# Substitutions in a nanobody against a hydrogenase maturation protease

The target is a bacterial hydrogenase maturation protease: MVDGNRLADAANRSPILVLGVGNILLRDEGVGVRVIEALREMPLPEGVELLDGGTAALDLVHSLAGRRKLIVVDAVQAGQEPGAVFRFTPDDLSWGGGEGLSLHQMGLLDGLAMADLLADGPPREVVVFGVQPGELGWGLDLSPAVAAAVSRVVRLVLDELGAGPAVGRLC

The starting nanobody, numbered sequentially along its chain: EVQLVESGGGLVQPGGSLTLSCAASGFTFSLSVMAWYRQAPGKKRELVAYILILGTPNYMKSVKGRFTISRDNAKNSVYLQMNSLRAEDTAVYYCAASDSVELQLYWGQGTLVTVSS

Co-folded model of the target and the binder:
Amino acid sequence: MVDGNRLADAANRSPILVLGVGNILLRDEGVGVRVIEALREMPLPEGVELLDGGTAALDLVHSLAGRRKLIVVDAVQAGQEPGAVFRFTPDDLSWGGGEGLSLHQMGLLDGLAMADLLADGPPREVVVFGVQPGELGWGLDLSPAVAAAVSRVVRLVLDELGAGPAVGRLC
Amino acid sequence: EVQLVESGGGLVQPGGSLTLSCAASGFTFSLSVMAWYRQAPGKKRELVAYILILGTPNYMKSVKGRFTISRDNAKNSVYLQMNSLRAEDTAVYYCAASDSVELQLYWGQGTLVTVSS
């Protein structure tokens, strides 16, 4: 009997995963995926993988497990102006016992927990960049405020990946 | 201190039913995925069922349709309703918690379920 457990692809995966989540059919809810699309046009440090996670966080458990670092980009309701960007960790979410968390945030927490249960454990470091949405109806276009935030989130992600002068000076 | 205390195990005839309970304390239960594992004599511990933070359940194939996992966040408790029990369900059943805040996996001490005529 072959044990096909959690180690099958570990040797070939990048230690850092940048994951965009959200539904691009619901305007600003897709901002995380739009940031991933923008990052694909940029030079990135070695050891970085980009992933369009869409809305299916549970299907991503094996992609999350065993990474050294996970950076998540998502639309997050935080009571701020549309397009506001903020950085947080899973520890920052524990303050109210889960009260006020969005469905996307709960899905991320499920995925991290499932990495422990089913695979090589969660990433050793997790950072979330949240963007306050303005428009959530059907449509492919981001609202102007959220669209303007995409380039700022891209830069924040690049800073998080290494902040090195080489990345910032290549423009 | 983290505690997971299972109860409800026992001896039951094939085709019978049992309900396992797990009372949890010492971690953020409402932000944890809860699970039941089992270990039969001479075998590896295996995942039986888990329930996500918002209550979506998942089951291994051999128990789907016979077992139901549920949670009660107000009581910090998770349950496993086991119906149509078979001899191969005989095992020590363990409650497990994957705490998404501390990123830690916690285990209970186990409760024995014996299915025998």

All structures here are computed, and every verdict on binding is a prediction drawn from a modelled interface rather than a measurement.

## Trial 1

Binder S100, in CDR3, rests against target L109. What does S100->A do?

Prediction: Predicted affinity is higher, and the variant becomes the incumbent, the design on which further substitutions are made. Alanine keeps the contact with target L109. Shedding a polar hydroxyl probably suits this hydrophobic neighbour.

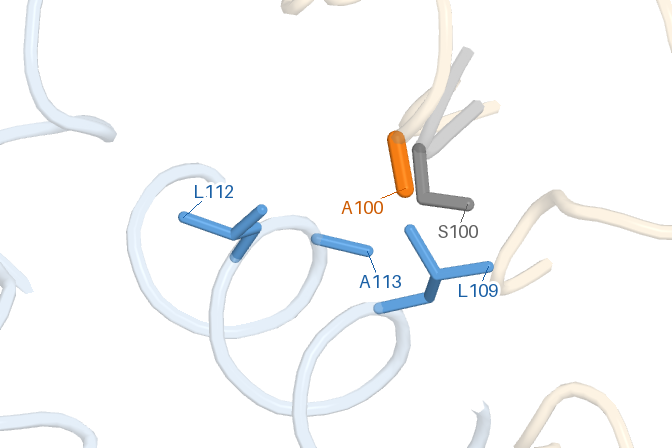
S100->A beside target L109, L112 and A113, with the old side chain gray, the new one orange and target residues blue. In every panel, a dashed line is a polar contact in that particular model; the text goes by what most predictions agree on, which may be fewer bonds.

## Trial 2

In CDR2, binder Y50 lies against target M114 and L118. How does Y50->N fare?

Prediction: The predicted loss is large, so the incumbent stays. The variant cannot be placed reliably on the target. Asparagine is likely too short and polar to cover the hydrophobic helix surface that the ring covers.

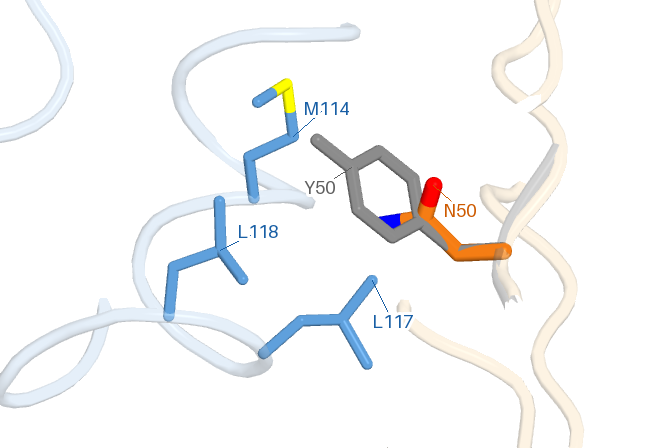
Y50->N, laid onto the earlier design's pose, with target M114, L117 and L118.

## Trial 3

Binder L52 touches target D110 and M114, while binder V101 touches target D91 and S94. What follows from L52->Y with V101->Y?

Prediction: Predicted affinity is far lower, and neither substitution is kept. No dependable bound arrangement emerges. Either ring might crowd a site that holds a smaller side chain, but their effects cannot be separated.

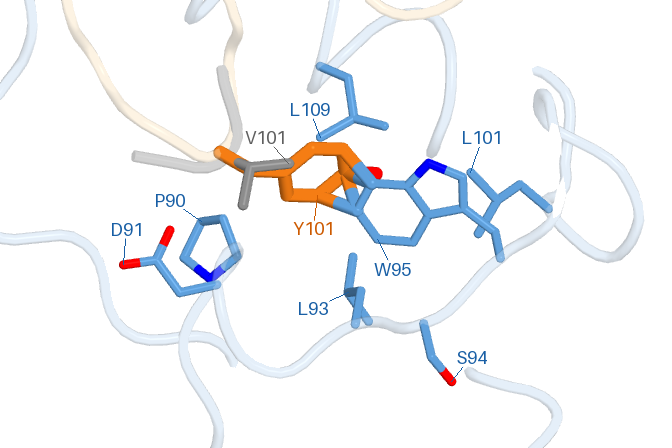
V101->Y among target P90, D91, S94, W95 and L109.

## Trial 4

In CDR3, binder V101 meets target D91 and S94, and binder L105 leans on target D116. What is the effect of V101->L with L105->K?

Prediction: The predicted effect is positive, and both substitutions enter the incumbent. Binder L101 reaches target P90, S94 and L109, and its backbone hydrogen bonds to that of target D91. Binder K105 stays against target D116 and adds a hydrogen bond to its backbone.

Elsewhere, binder S98 gains contact with target D116, and binder A100 with target L112. Binder L31 trades target G97 and G98 for target L101, while binder S30 loses its hydrogen bond to target G97. Leucine plausibly fills its site better, and lysine suits an acidic neighbour, but this trial cannot divide the credit.

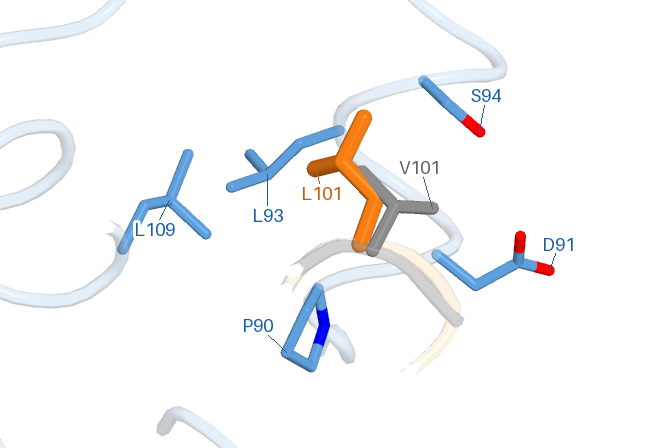
V101->L with target P90, D91, L93, S94 and L109.

## Trial 5

Binder S98 sits against target A113, D116 and L117, hydrogen bonding to D116 and the backbone of A113. What happens with S98->M?

Prediction: A large predicted loss leaves the incumbent in place. The modelled complex is too uncertain to show new contacts. Serine lies close to the target helix, so a long methionine probably lacks room.

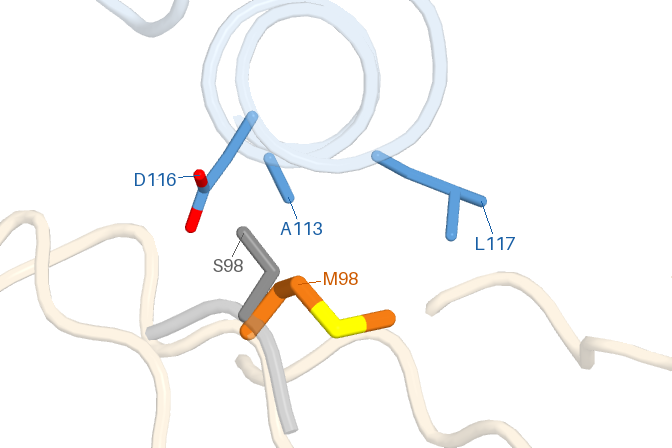
S98->M facing target A113, D116 and L117.

## Trial 6

Binder K105 contacts target D116 and hydrogen bonds to its backbone. How does K105->Y compare?

Prediction: Predicted affinity is much lower, and lysine is retained. There is no trustworthy pose to inspect. Tyrosine removes a positive charge beside an aspartate, and its rigid ring may fit poorly there.

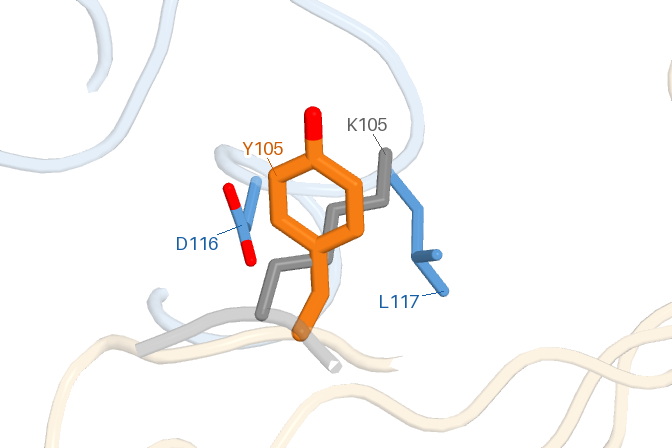
K105->Y beside target D116 and L117.

## Trial 7

Binder L101 touches target P90, S94 and L109 and shares a backbone hydrogen bond with target D91. Binder L103 touches target P122 and V126. What do L101->I and L103->V do together?

Prediction: The predicted effect is strongly negative, and the incumbent stands. Binder I101 touches the same target residues but lacks the backbone hydrogen bond, and binder V103 keeps target P122 but loses V126. Binder L31 also shifts from target L101 back to G97 and G98. Both new side chains branch next to the backbone, which may reshape CDR3, and valine has less reach. Either substitution could be responsible.

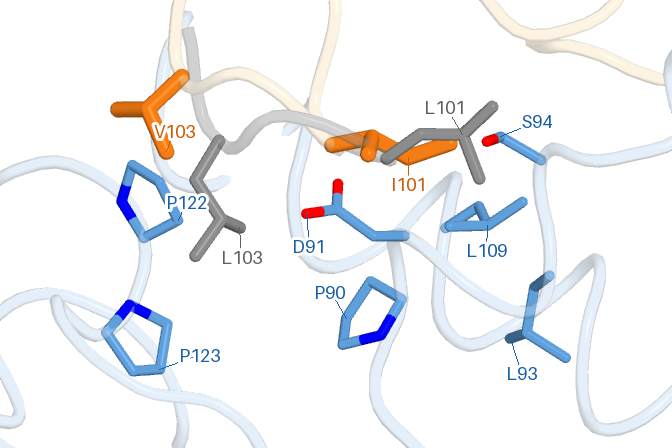
L101->I and L103->V with target P90, D91, S94, L109 and P122.

## Trial 8

Binder A35 touches target L117, and binder K105 hydrogen bonds to the backbone of target D116. What comes of A35->I with K105->T?

Prediction: The pair brings a large predicted loss and is dropped. The nanobody finds no convincing placement. Isoleucine may crowd target L117, threonine may be too short to replace lysine, or both.

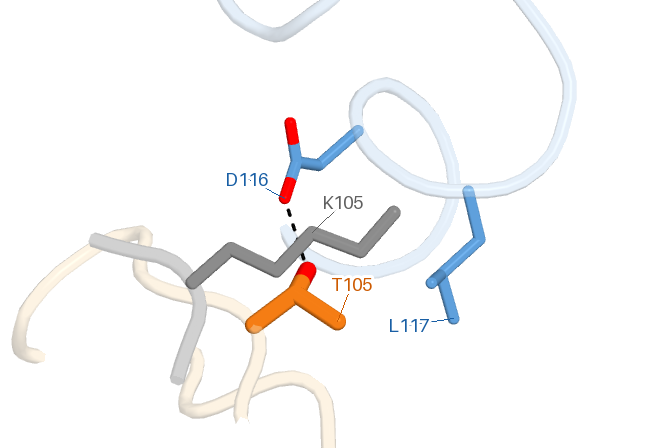
K105->T near target D116 and L117.

## Trial 9

Binder L54 rests on target M106, and binder E102 lies near target D91, which is also negatively charged. How do L54->G and E102->R fare?

Prediction: There is a predicted gain, and this variant becomes the incumbent. Binder G54 has no lasting contact with the target, and binder R102 only grazes target D91. Relief of charge repulsion is a plausible cause, although glycine may also let CDR2 relax. Neither substitution is tested alone.

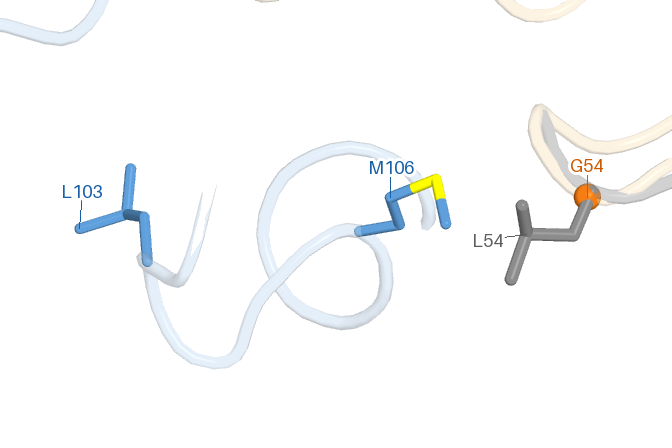
L54->G beside target L103 and M106.

## Trial 10

Binder K105 still lies against target D116 and hydrogen bonds to its backbone. What does K105->A do?

Prediction: Predicted affinity is far lower, so the incumbent keeps its lysine. Alanine hydrogen bonds to target D116 through its own backbone, but the packing is gone. This suggests that lysine's length, its charge or both matter here.

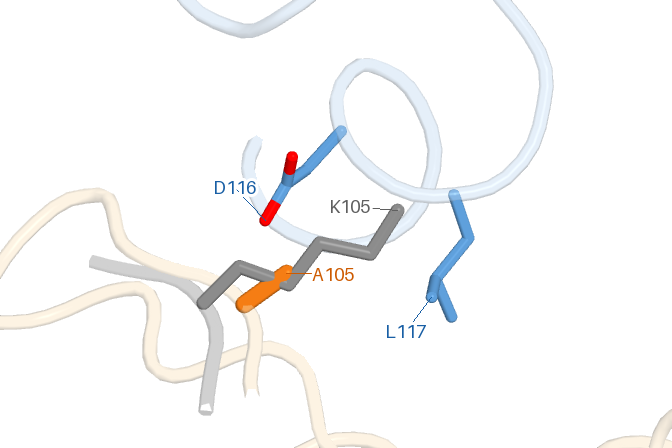
K105->A with target D116 and L117.

## Trial 11

Binder L101 contacts target P90, S94 and L109 and the backbone of D91, an aspartate that binder R102 just brushes. What results from L101->N with R102->G?

Prediction: The predicted loss is large, and neither substitution carries forward. Binder N101 touches target P90 and hydrogen bonds to D91 but loses S94 and L109, while binder G102 makes no stable contact. Binder A35 and S98 both part from target L117, and S98 also loses its packing against target D116, though binder L31 gains target S94. A polar side chain probably replaces leucine poorly, and glycine may loosen the loop.

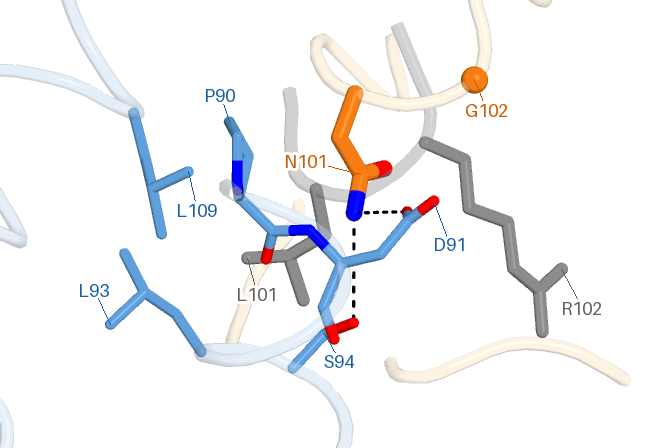
L101->N and R102->G with target P90, D91, L93, S94 and L109.

## Trial 12

Binder V33 meets target D110, A113 and L117, and binder Y50 covers target M114, L117 and L118. What is the effect of V33->Y with Y50->S?

Prediction: The predicted effect is sharply negative, and the incumbent remains. No reliable complex is obtained. Losing the ring at binder position 50 could suffice, as in trial 2, but tyrosine at position 33 may also crowd the helix.

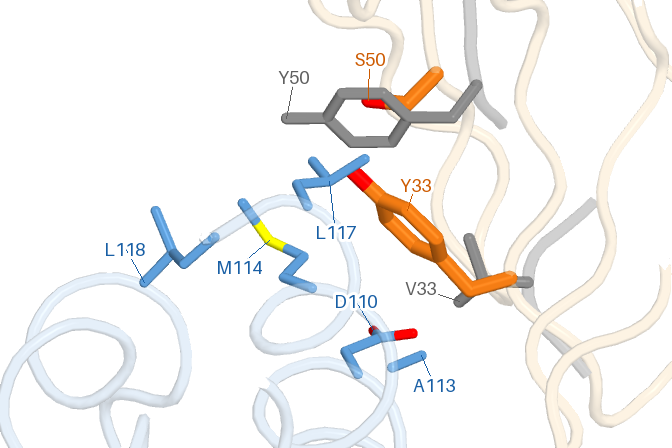
V33->Y and Y50->S against target D110, A113, M114, L117 and L118.

## Trial 13

Binder S98 touches target A113, D116 and L117 and hydrogen bonds to D116. How does S98->A compare?

Prediction: Predicted affinity is essentially unchanged, and the incumbent keeps serine. Alanine holds on to target A113 and L117 but gives up D116. Taken with trial 5, this suggests that small size matters more here than the hydrogen bond.

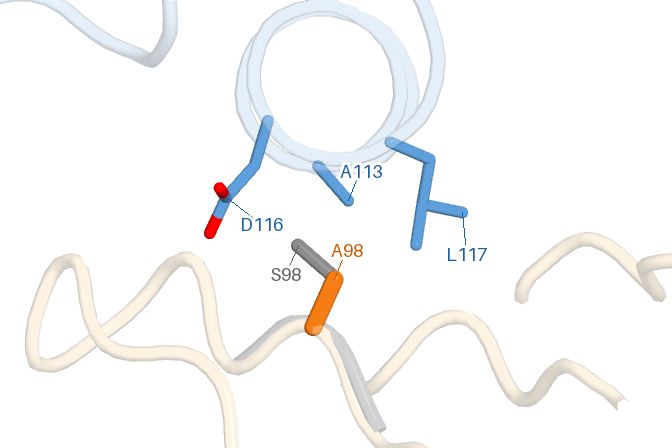
S98->A facing target A113, D116 and L117.

## Trial 14

Binder S98 and K105 both hydrogen bond to target D116, and the serine also touches target A113 and L117. What happens when S98->A joins K105->A?

Prediction: A large predicted loss follows, and the pair is discarded. Binder A98 retains target A113 and L117, while binder A105 hardly reaches target D116. Target L112 passes from binder A100 to binder L103, and binder L52 picks up target L58. Trials 10 and 13 test each substitution alone and point to the missing lysine as the main cause.

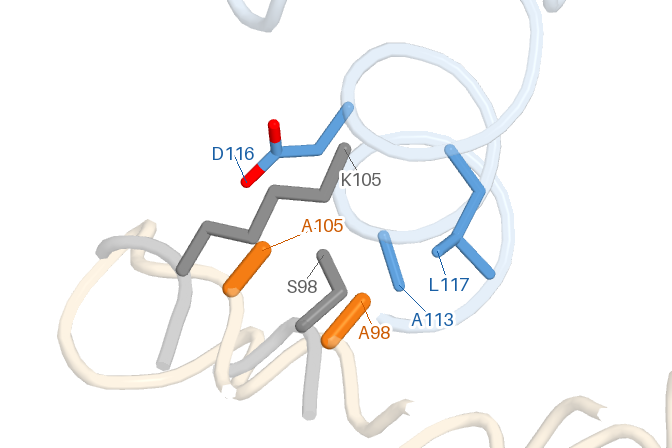
S98->A and K105->A with target A113, D116 and L117.

## Trial 15

Binder L101 engages target P90, S94, L109 and the backbone of D91, while binder K105 engages target D116. What do L101->V and K105->A do together?

Prediction: Predicted affinity is much lower, and the incumbent holds. Binder V101 touches only target D91 and S94, without the backbone hydrogen bond, and binder A105 merely skims target D116. Binder A35 loses target L117, binder S98 gains a hydrogen bond to the backbone of target A113, and target L112 again passes from binder A100 to binder L103. Since K105->A alone gives a large predicted loss, valine's share is uncertain.

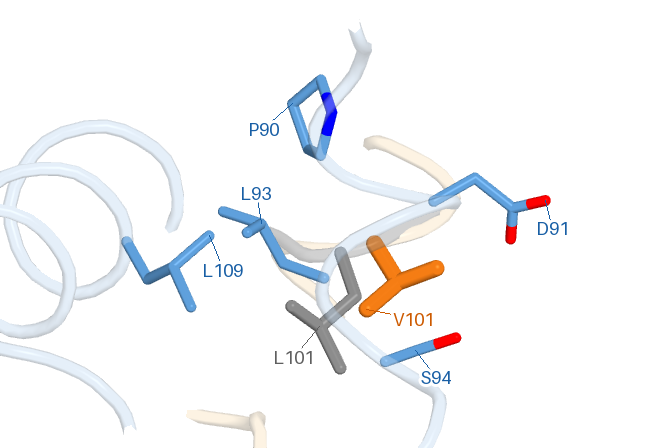
L101->V with target P90, D91, L93, S94 and L109.

## The resulting design

The best design overall is the incumbent from trial 9: EVQLVESGGGLVQPGGSLTLSCAASGFTFSLSVMAWYRQAPGKKRELVAYILIGGTPNYMKSVKGRFTISRDNAKNSVYLQMNSLRAEDTAVYYCAASDALRLQKYWGQGTLVTVSS

It carries S100->A, V101->L, L105->K, L54->G and E102->R. Its predicted affinity is far higher than that of the starting nanobody, and its interface is modelled with moderate confidence.

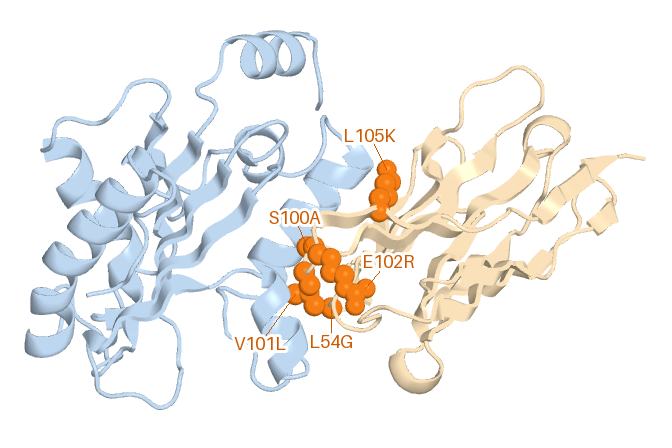
The whole final complex, with the target pale blue, the binder pale orange and side chains that differ from the start as orange spheres.

## What this target wants from a binder

The predictions favor hydrophobic cover for the target's helical surface from M106 to L118. Binder V33, A35, Y37, Y50, L52 and I53 supply it, with the clearest evidence for the aromatic ring at position 50. Close to that helix, small side chains are favored: serine or alanine at binder position 98, and alanine at 100.

Elsewhere in the binder's CDR3, the predictions favor lysine at 105, beside target D116. On the weaker evidence of paired substitutions, they also favor leucines at binder positions 101 and 103, reaching target P90 and L109 and target P122 and V126 respectively, and arginine over glutamate at binder position 102, together with glycine at 54.

They argue against bulk at binder position 98, a small polar residue at 50, and a short or aromatic one at 105. Paired trials also suggest caution about enlarging positions 33, 35 and 52, or replacing the leucines at 101 and 103, even with close chemical relatives.